# Nanobody substitutions against the exodeoxyribonuclease 7 small subunit

The target is the exodeoxyribonuclease 7 small subunit from Bacillota.

Target sequence: MPEYKYEEAIARLEEIIEKLEQGNLSLEESLSLFEEGIKLTKICTKILDEAEGRVQVLIKDLNGQIDFKDFDGGCI

Starting nanobody, numbered sequentially along the chain: QVQLQESGGGLVQAGGSLRLSCTTSGFTSDPAALSWFRQAPGEEREFVGRILVQFGVTRYADSVKGRFTISRDNAKNTFYLQMNSLKTEDTAVYYCAAYDFYQIAGYWGQGTQVTVSS

In silico complex, binder last:
């Protein structure tokens, strides 16, 4: 499965919805787009969940716990 | 049974504002997308805007970008189309439509008339 950036996945979801809304597709074509839409939805959800997790880690580091190793490293 | 009902249409002067509502019922979960379309007499139906419901991402036709905004009620049964800086060319019947990946079909409201007078 190709790697998607969030913006690319959103753009493809928009395209899928537009095609399905037109109503001119065979059942097989519609099912294929439906399956792709589900996969892209999961990809987008995963990307957002991972981004939220990174922000939460950063907020904890800033709000009260400075890791002594990070400051002693100097090169970071 | 899924149902969509538009409301809030009416007569408004050019430059004015109007907010349309699309009330949803019968969905077991959020639809994948909620779209607004419009159709003027003798013309083909035109895409106005769409929200990808789960992600909150919106897209608008160039003709309305910057003037129209889609939003959702916190109770999550109603979607809105806020129309600002209205022009006479915005006169049309406005429809909301929803697509659910589980249904492989669109659901459409009956439409609400918007008339913009000069």
């Amino acid at each position: 499965m190709p790697e998607y950036k969030y913006e690319e996945a959103i753009a493809r979801l928009e395209e899928i919805i537009e095609k399905l809304e037109q109503g001119n597709l065979s059942l097989e074509e519609s099912l294929s787009l439906f399956e792709e839409g589900i996969k892209l939805t999961k990809i987008c959800t995963k990307i957002l969940d991972e981004a939220e997790g990174r922000v939460q880690v950063l907020i904890k580091d800033l709000n009260g716990q400075i890791d002594f190793k990070d400051f002693d490293g100097g090169c970071i | 049974q899924v149902q969509l009902q538009e409301s809030g249409g009416g007569l408004v002067q050019a430059g004015g504002s109007l907010r349309l509502s699309c009330t949803t019922s019968g969905f077991t979960s959020d639809p994948a997308a909620l779209s607004w379309f419009r159709q003027a007499p003798g013309e083909e139906r035109e895409f106005v805007g769409r929200i990808l419901v789960q992600f909150g991402v919106t897209r608008y036709a160039d003709s309305v970008k910057g003037r129209f905004t889609i939003s959702r009620d916190n109770a999550k049964n109603t979607f809105y189309l806020q129309m600002n800086s209205l022009k006479t060319e915005d006169t049309a019947v406005y429809y909301c439509a929803a697509y659910d990946f589980y249904q492989i079909a669109g659901y459409w409201g009956q439409g609400t008339q918007v008339t913009v007078s000069s």

Every structure and every change in binding described here is a computational prediction, and none has been measured.

## 1. Phe55Ile and Phe101Val

What happens when two binder rings become smaller, branched side chains? Phe55 in CDR2 touches target Ile10, Leu13, Thr41, Cys44 and Leu48, while Phe101 in CDR3 lies against target Leu13, Ile16, Ile17, Phe34, Gly37 and Ile38.

The variant underperforms the start in silico by a wide margin. It cannot be placed reliably on the target, and although lost hydrophobic packing is a plausible cause, the two effects cannot be separated.

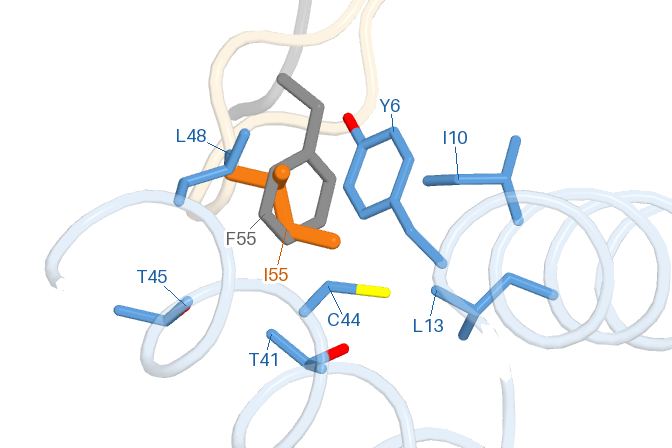
Phe55Ile is shown with the old side chain gray, the new one orange, and target residues including Ile10, Cys44 and Leu48 blue. The close-ups each come from a single predicted structure, whose polar contacts are dashed; the text counts only contacts that most of the models share.

## 2. Phe55Asn

How does a small amide compare with the binder ring that meets target Ile10, Leu13 and Leu48?

The calculation strongly disfavors it, so the start remains the working design. No dependable binding arrangement emerges. This lone substitution shows that Phe55 matters, probably because it covers a nonpolar patch that short, polar asparagine cannot.

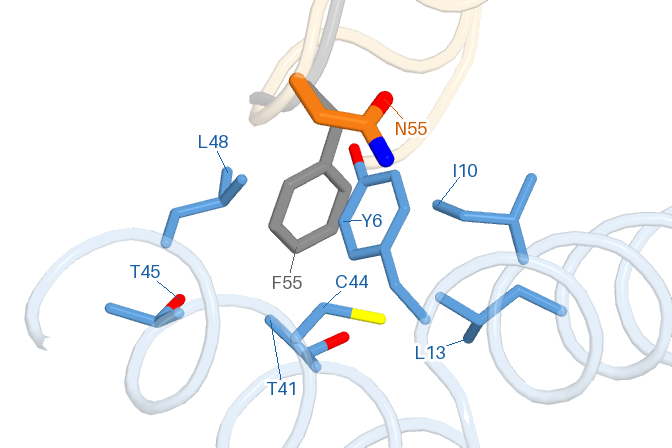
Phe55Asn is overlaid on the earlier design's pose, near target Ile10, Leu13 and Leu48.

## 3. Arg50His

What does histidine do in place of binder Arg50, which forms salt bridges with target Glu14 and Glu21 and rests on Ile17?

By the model, this variant is far less likely to bind, and it is dropped. Its placement is uncertain. Histidine is shorter and mostly uncharged at neutral pH, so it presumably cannot bridge glutamates two helical turns apart.

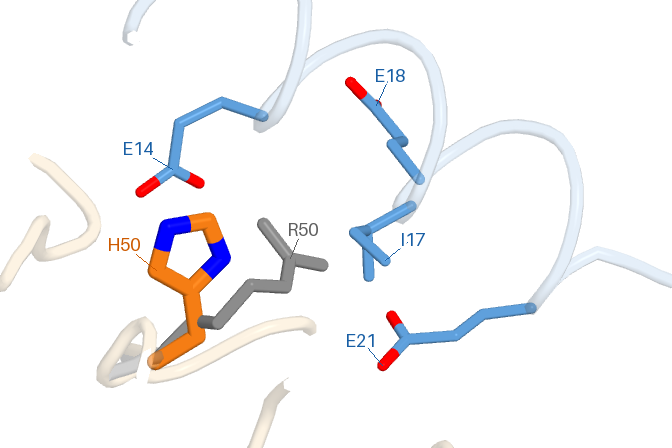
Arg50His is overlaid on the earlier design's pose, beside target Glu14, Ile17 and Glu21.

## 4. Arg59Thr and Phe101Tyr

What follows from shortening binder Arg59, which touches target Glu14, while adding a hydroxyl to the ring beside target Leu13, Phe34 and Gly37?

A much weaker binder is expected, and neither substitution is kept. The new contacts cannot be assigned with confidence. The hydroxyl may be hard to bury among nonpolar residues, or the loss of positive charge near Glu14 may be costly.

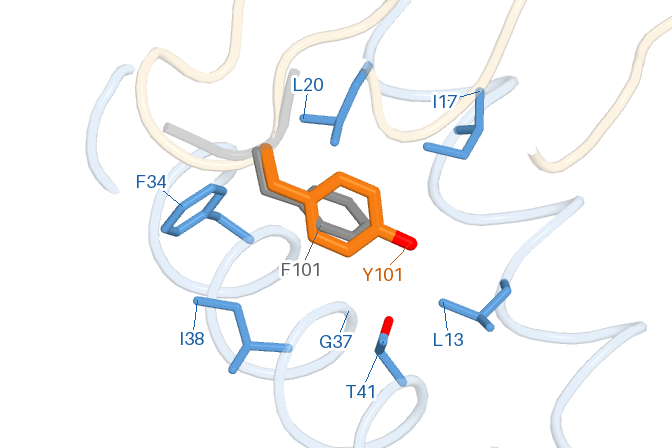
Phe101Tyr is overlaid on the earlier design's pose, among target Leu13, Ile17, Phe34 and Gly37.

## 5. Ile104Ala

What is the effect of trimming binder Ile104, a CDR3 residue touching target Leu31, to a methyl side chain?

The calculation favors the substitution, and Ala104 enters the working design. It touches target Phe34, as binder Tyr99 now does too. Removing the branched side chain may let the loop settle more comfortably against that ring.

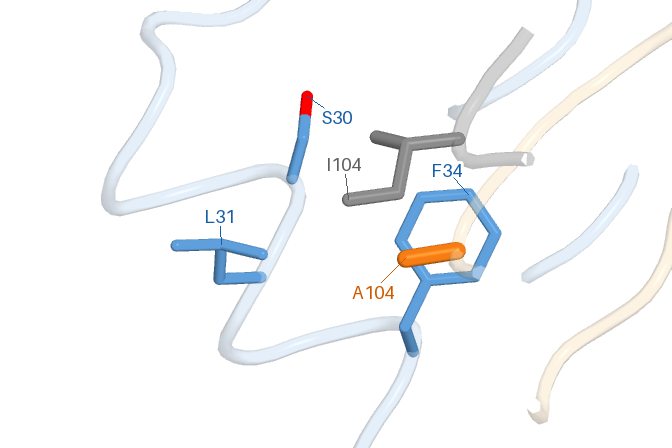
Ile104Ala appears with target Ser30, Leu31 and Phe34.

## 6. Phe101Arg and Ala105Leu

How does CDR3 respond to a new charge and extra bulk? Binder Phe101 sits among target Leu13, Ile17 and Phe34, whereas Ala105 only grazes Phe34.

This pair greatly underperforms the working design in silico and is set aside. No trustworthy complex is predicted. Burying arginine's charge in a hydrophobic site is the likelier problem, though Leu105 is not tested alone.

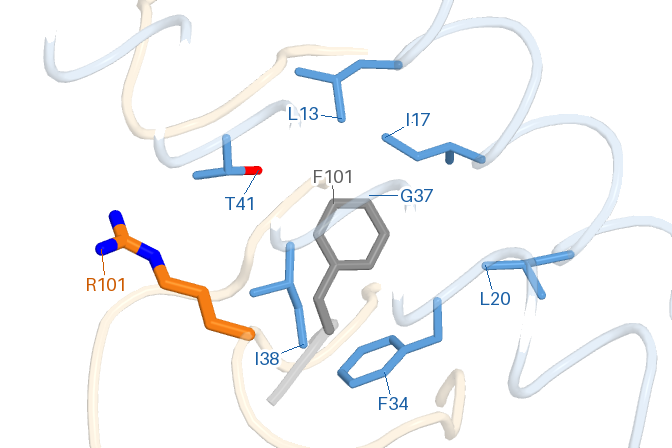
Phe101Arg appears with target Leu13, Ile17, Phe34 and Ile38.

## 7. Tyr99Leu and Ala104Met

What do leucine and methionine bring to CDR3? Binder Tyr99 hydrogen-bonds to the backbone of target Leu20 and contacts Leu20, Glu21 and Phe34. Binder Ala104 also meets Phe34.

The variant is expected to be a stronger binder, and both substitutions carry forward. Leu99 lacks the hydrogen bond but lies against target Ile17, Leu20 and Phe34, while Met104 reaches Leu31 as well as Phe34. A better hydrophobic fit may explain the gain, which belongs to the pair.

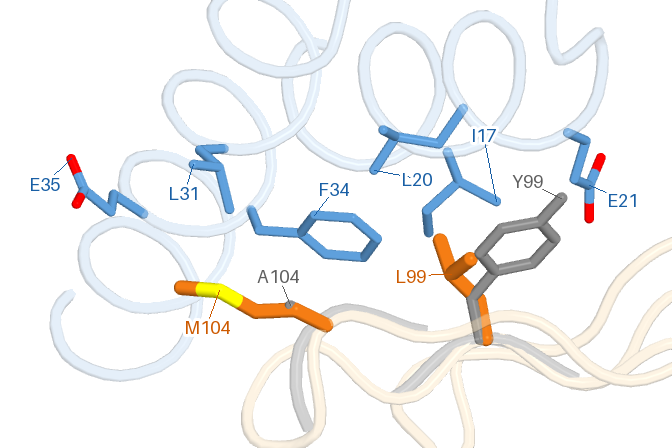
Tyr99Leu and Ala104Met are drawn with target Ile17, Leu20, Leu31 and Phe34.

## 8. Asp100Trp and Phe101Pro

What if binder Asp100, which just brushes target Phe34, becomes tryptophan, while proline replaces the ring touching target Leu13, Ile16, Ile17, Phe34 and Gly37?

The combination is heavily disfavored by the calculation and is discarded. Trp100 still hardly meets the target, and Pro101 touches only Phe34 and Ile38. Binder Leu99 loses target Phe34, although binder Gln54 gains a hydrogen bond to target Thr45. Proline probably leaves the ring's site underfilled and may distort the loop.

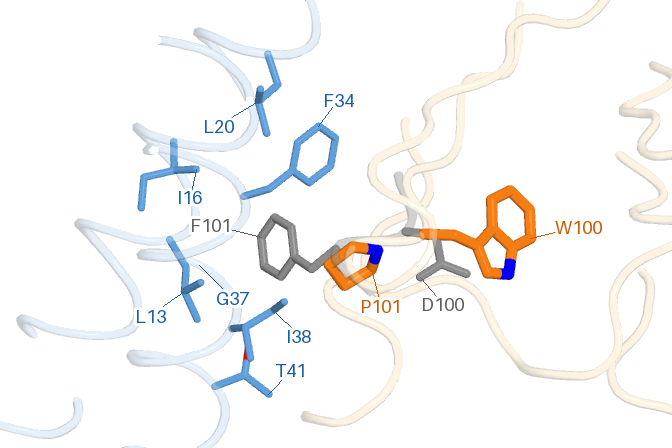
Asp100Trp and Phe101Pro are drawn with target Leu13, Phe34 and Ile38.

## 9. Phe101His

How does a smaller, polar ring fare where binder Phe101 spans target Leu13, Ile16, Ile17, Phe34 and Gly37?

The model makes this variant much less likely to bind, so phenylalanine stays. His101 contacts only target Gly37 and Ile38. This step isolates position 101 and suggests that an aromatic ring there must also be hydrophobic and suitably sized.

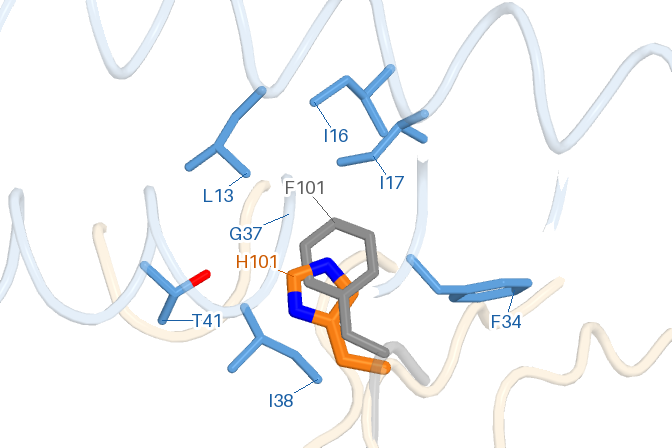
Phe101His is shown among target Leu13, Ile17, Gly37 and Ile38.

## 10. Val57Ile and Phe101Arg

What happens when binder Val57, which touches target Ile10, grows by one carbon, and arginine replaces the ring beside target Ile17 and Phe34?

In silico, the variant falls far below the working design, which is retained. Its binding geometry is unresolved. Arg101 is shared with step 6 and is again the main suspect, leaving the effect of Ile57 unknown.

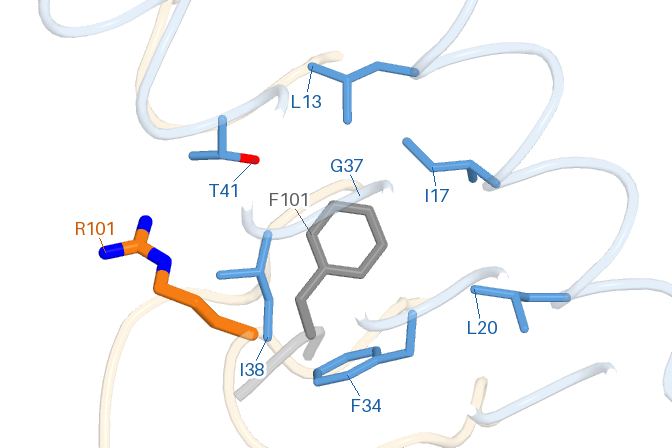
Phe101Arg is shown beside target Ile17, Leu20, Phe34 and Gly37.

## 11. Leu99Glu and Tyr102Ile

How do an acid and a branched side chain suit these CDR3 positions? Binder Leu99 contacts target Ile17, Leu20 and Phe34, and Tyr102 leans on target Ile38.

The expected result is a far weaker binder, so neither is adopted. The model offers no reliable placement. Glutamate would put a negative charge on nonpolar surface close to target Glu21, a plausible penalty, though Ile102 may contribute.

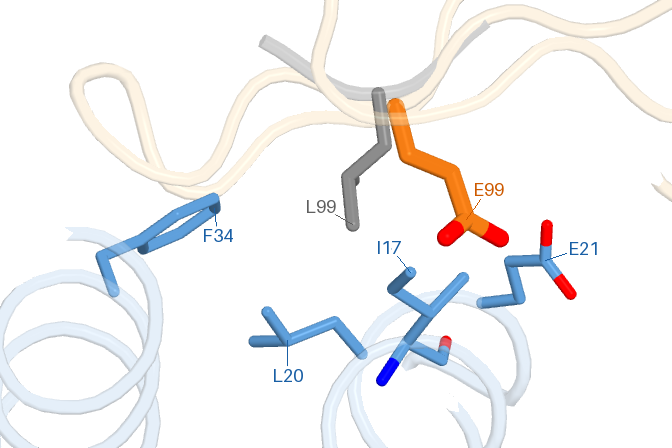
Leu99Glu is overlaid on the earlier design's pose, near target Ile17, Leu20, Glu21 and Phe34.

## 12. Leu52Arg and Leu99Arg

What do two arginines do near the target's glutamates? Binder Leu52 touches target Ile10 and Glu14, and Leu99 covers target Ile17, Leu20 and Phe34.

The calculation disfavors them sharply, and both leucines remain. With no convincing complex to inspect, one inference is that nearby acidic residues cannot repay the loss of nonpolar packing.

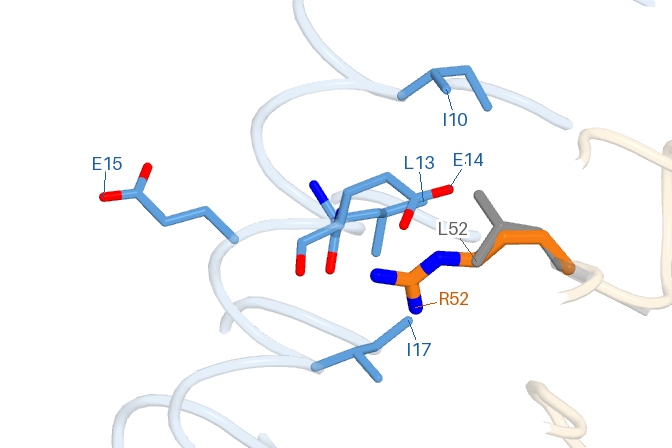
Leu52Arg is overlaid on the earlier design's pose, beside target Ile10, Glu14 and Ile17.

## 13. Ala33Ile and Met104Phe

What comes of enlarging binder Ala33, which touches target Ile17 from CDR1, together with Met104, which meets target Leu31 and Phe34?

The pair underperforms severely in silico and is not kept. Yet Ile33 retains Ile17, Phe104 adds target Glu35 and Ile38, and binder Gln54 gains a hydrogen bond to target Thr45. These contacts do not explain the result, though crowding at either position is possible.

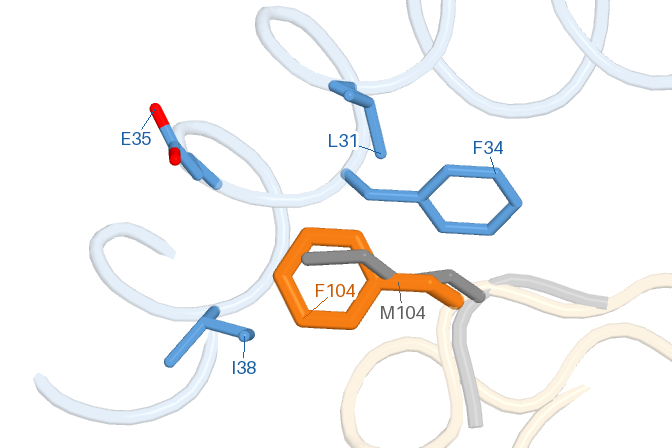
Met104Phe appears with target Leu31, Phe34, Glu35 and Ile38.

## 14. Ser35Thr and Gly106Leu

How does the binder respond to more carbon at two small residues? Its Ser35 hydrogen-bonds to target Glu21, while its Gly106 makes no consistent contact.

This variant is more likely to bind, by the model, and becomes the working design. Thr35 preserves the hydrogen bond, and both new side chains rest against Glu21. They may enclose the glutamate more snugly, but neither can be credited alone.

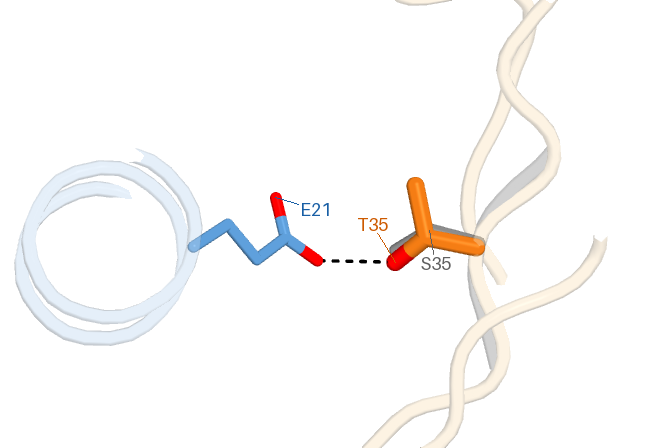
Ser35Thr is drawn with target Glu21.

## 15. Phe101Asp and Ala105Val

What if aspartate replaces the binder ring among target Leu13, Ile17, Phe34 and Ile38, while Ala105, at the edge of target Phe34, becomes valine?

A much weaker binder is expected, and the working design stands. Asp101 touches only Phe34, which Val105 merely skims. Binder Tyr102 loses target Ile38, while binder Gln54 gains a hydrogen bond to target Thr45. A short, charged side chain in this hydrophobic site is the probable cause.

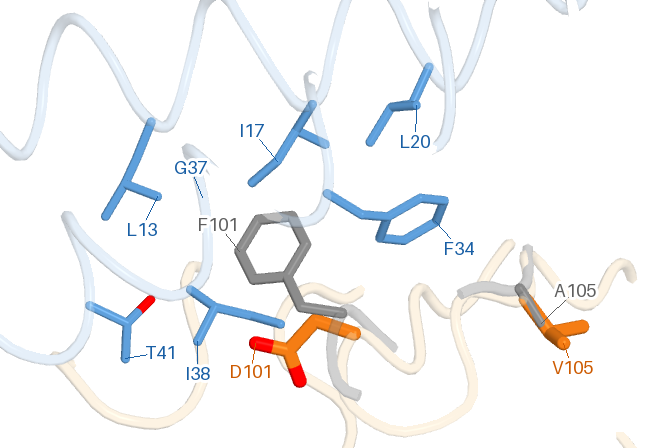
Phe101Asp and Ala105Val appear with target Leu13, Ile17, Phe34 and Ile38.

## 16. Leu52Gly and Leu106Ile

What results from removing the binder side chain that touches target Ile10 and Glu14, while changing the branching of Leu106 against target Glu21?

The calculation disfavors the pair, so it is left behind. Ile106 touches target Leu20 as well as Glu21, but Gly52 has no lasting contact. Binder Val57, Arg59 and Met104 lose target Ile10, Glu14 and Leu31, respectively. Glycine may loosen CDR2, although its share of the loss is not isolated.

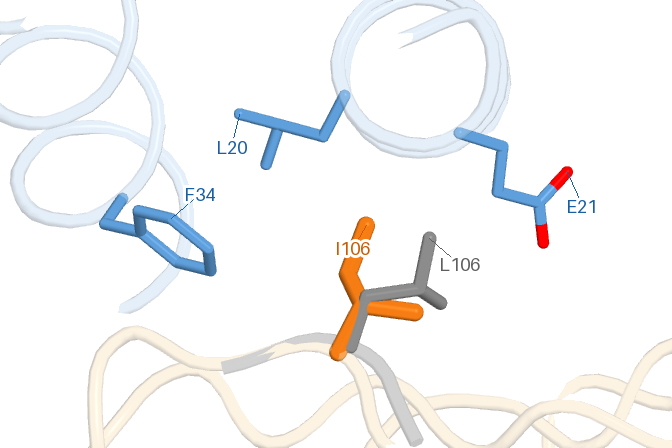
Leu106Ile is shown with target Leu20, Glu21 and Phe34.

## 17. Tyr102Asp and Met104Ala

What happens when binder Tyr102, against target Ile38, becomes acidic, and Met104, against target Leu31 and Phe34, returns to alanine?

The variant performs about the same in silico, and the working design is unchanged. Asp102 scarcely reaches Ile38, and Ala104 keeps only Phe34. The lost contacts seem to contribute little, unless the two substitutions offset each other.

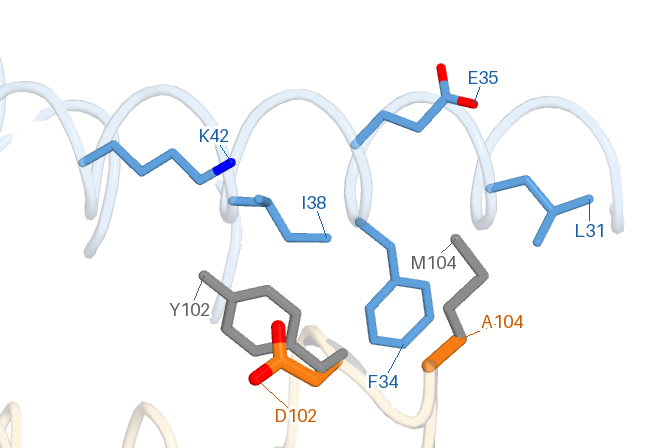
Tyr102Asp and Met104Ala are drawn with target Leu31, Phe34, Ile38 and Lys42.

## 18. Ala33Tyr and Leu99Trp

How do large aromatic groups fare at binder Ala33, which touches target Ile17, and Leu99, which touches target Ile17, Leu20 and Phe34?

Binding becomes far less likely, by the model, and neither is retained. No well-defined complex is predicted. Both positions face Ile17, so there may be too little room for the rings.

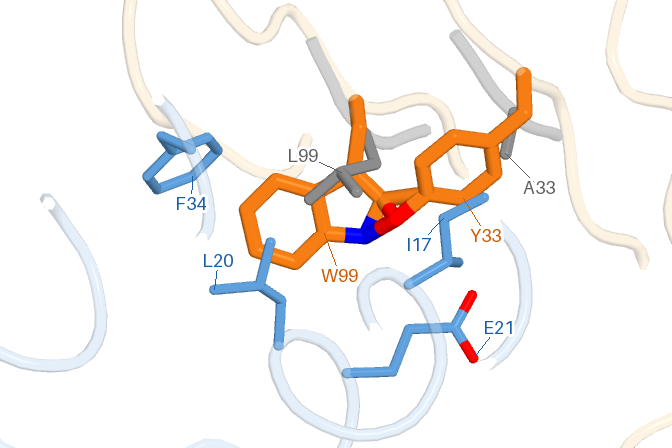
Ala33Tyr and Leu99Trp appear with target Ile17, Leu20, Glu21 and Phe34.

## The resulting design and what the target favors

The best design comes from step 14 and is expected to be a far stronger binder than the start. It carries Ser35Thr, Tyr99Leu, Ile104Met and Gly106Leu, and its interface is predicted with moderate confidence.

Final sequence: QVQLQESGGGLVQAGGSLRLSCTTSGFTSDPAALTWFRQAPGEEREFVGRILVQFGVTRYADSVKGRFTISRDNAKNTFYLQMNSLKTEDTAVYYCAALDFYQMALYWGQGTQVTVSS

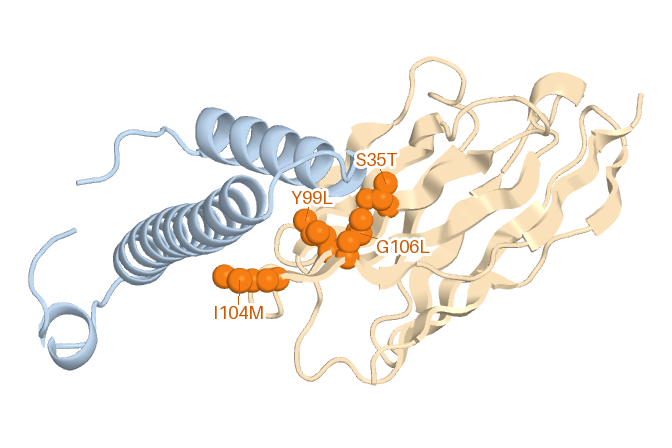
The whole final complex shows the target in pale blue, the binder in pale orange, and side chains that differ from the start as orange spheres.

The predictions favor two phenylalanine anchors on the target's helices: binder Phe55 against target Ile10, Thr41, Cys44 and Leu48, and binder Phe101 among target Leu13, Ile16, Ile17, Phe34, Gly37 and Ile38. Leucines at binder positions 52 and 99 extend this nonpolar contact. For the target's Glu14 and Glu21, they favor the long, positive binder Arg50, with hydrogen-bonding Thr35 and aliphatic Leu106 together flanking Glu21. Binder positions 102 and 104 appear more tolerant, although alanine is favored over isoleucine at 104.

The calculations argue against polar replacements for either anchor and against histidine at 50. On the less direct evidence of paired substitutions, they also discourage charge or a very large ring at 99, glycine or arginine at 52, and added bulk at 33. Extra contacts alone do not ensure stronger predicted binding, so each side chain should match the size and polarity of its site.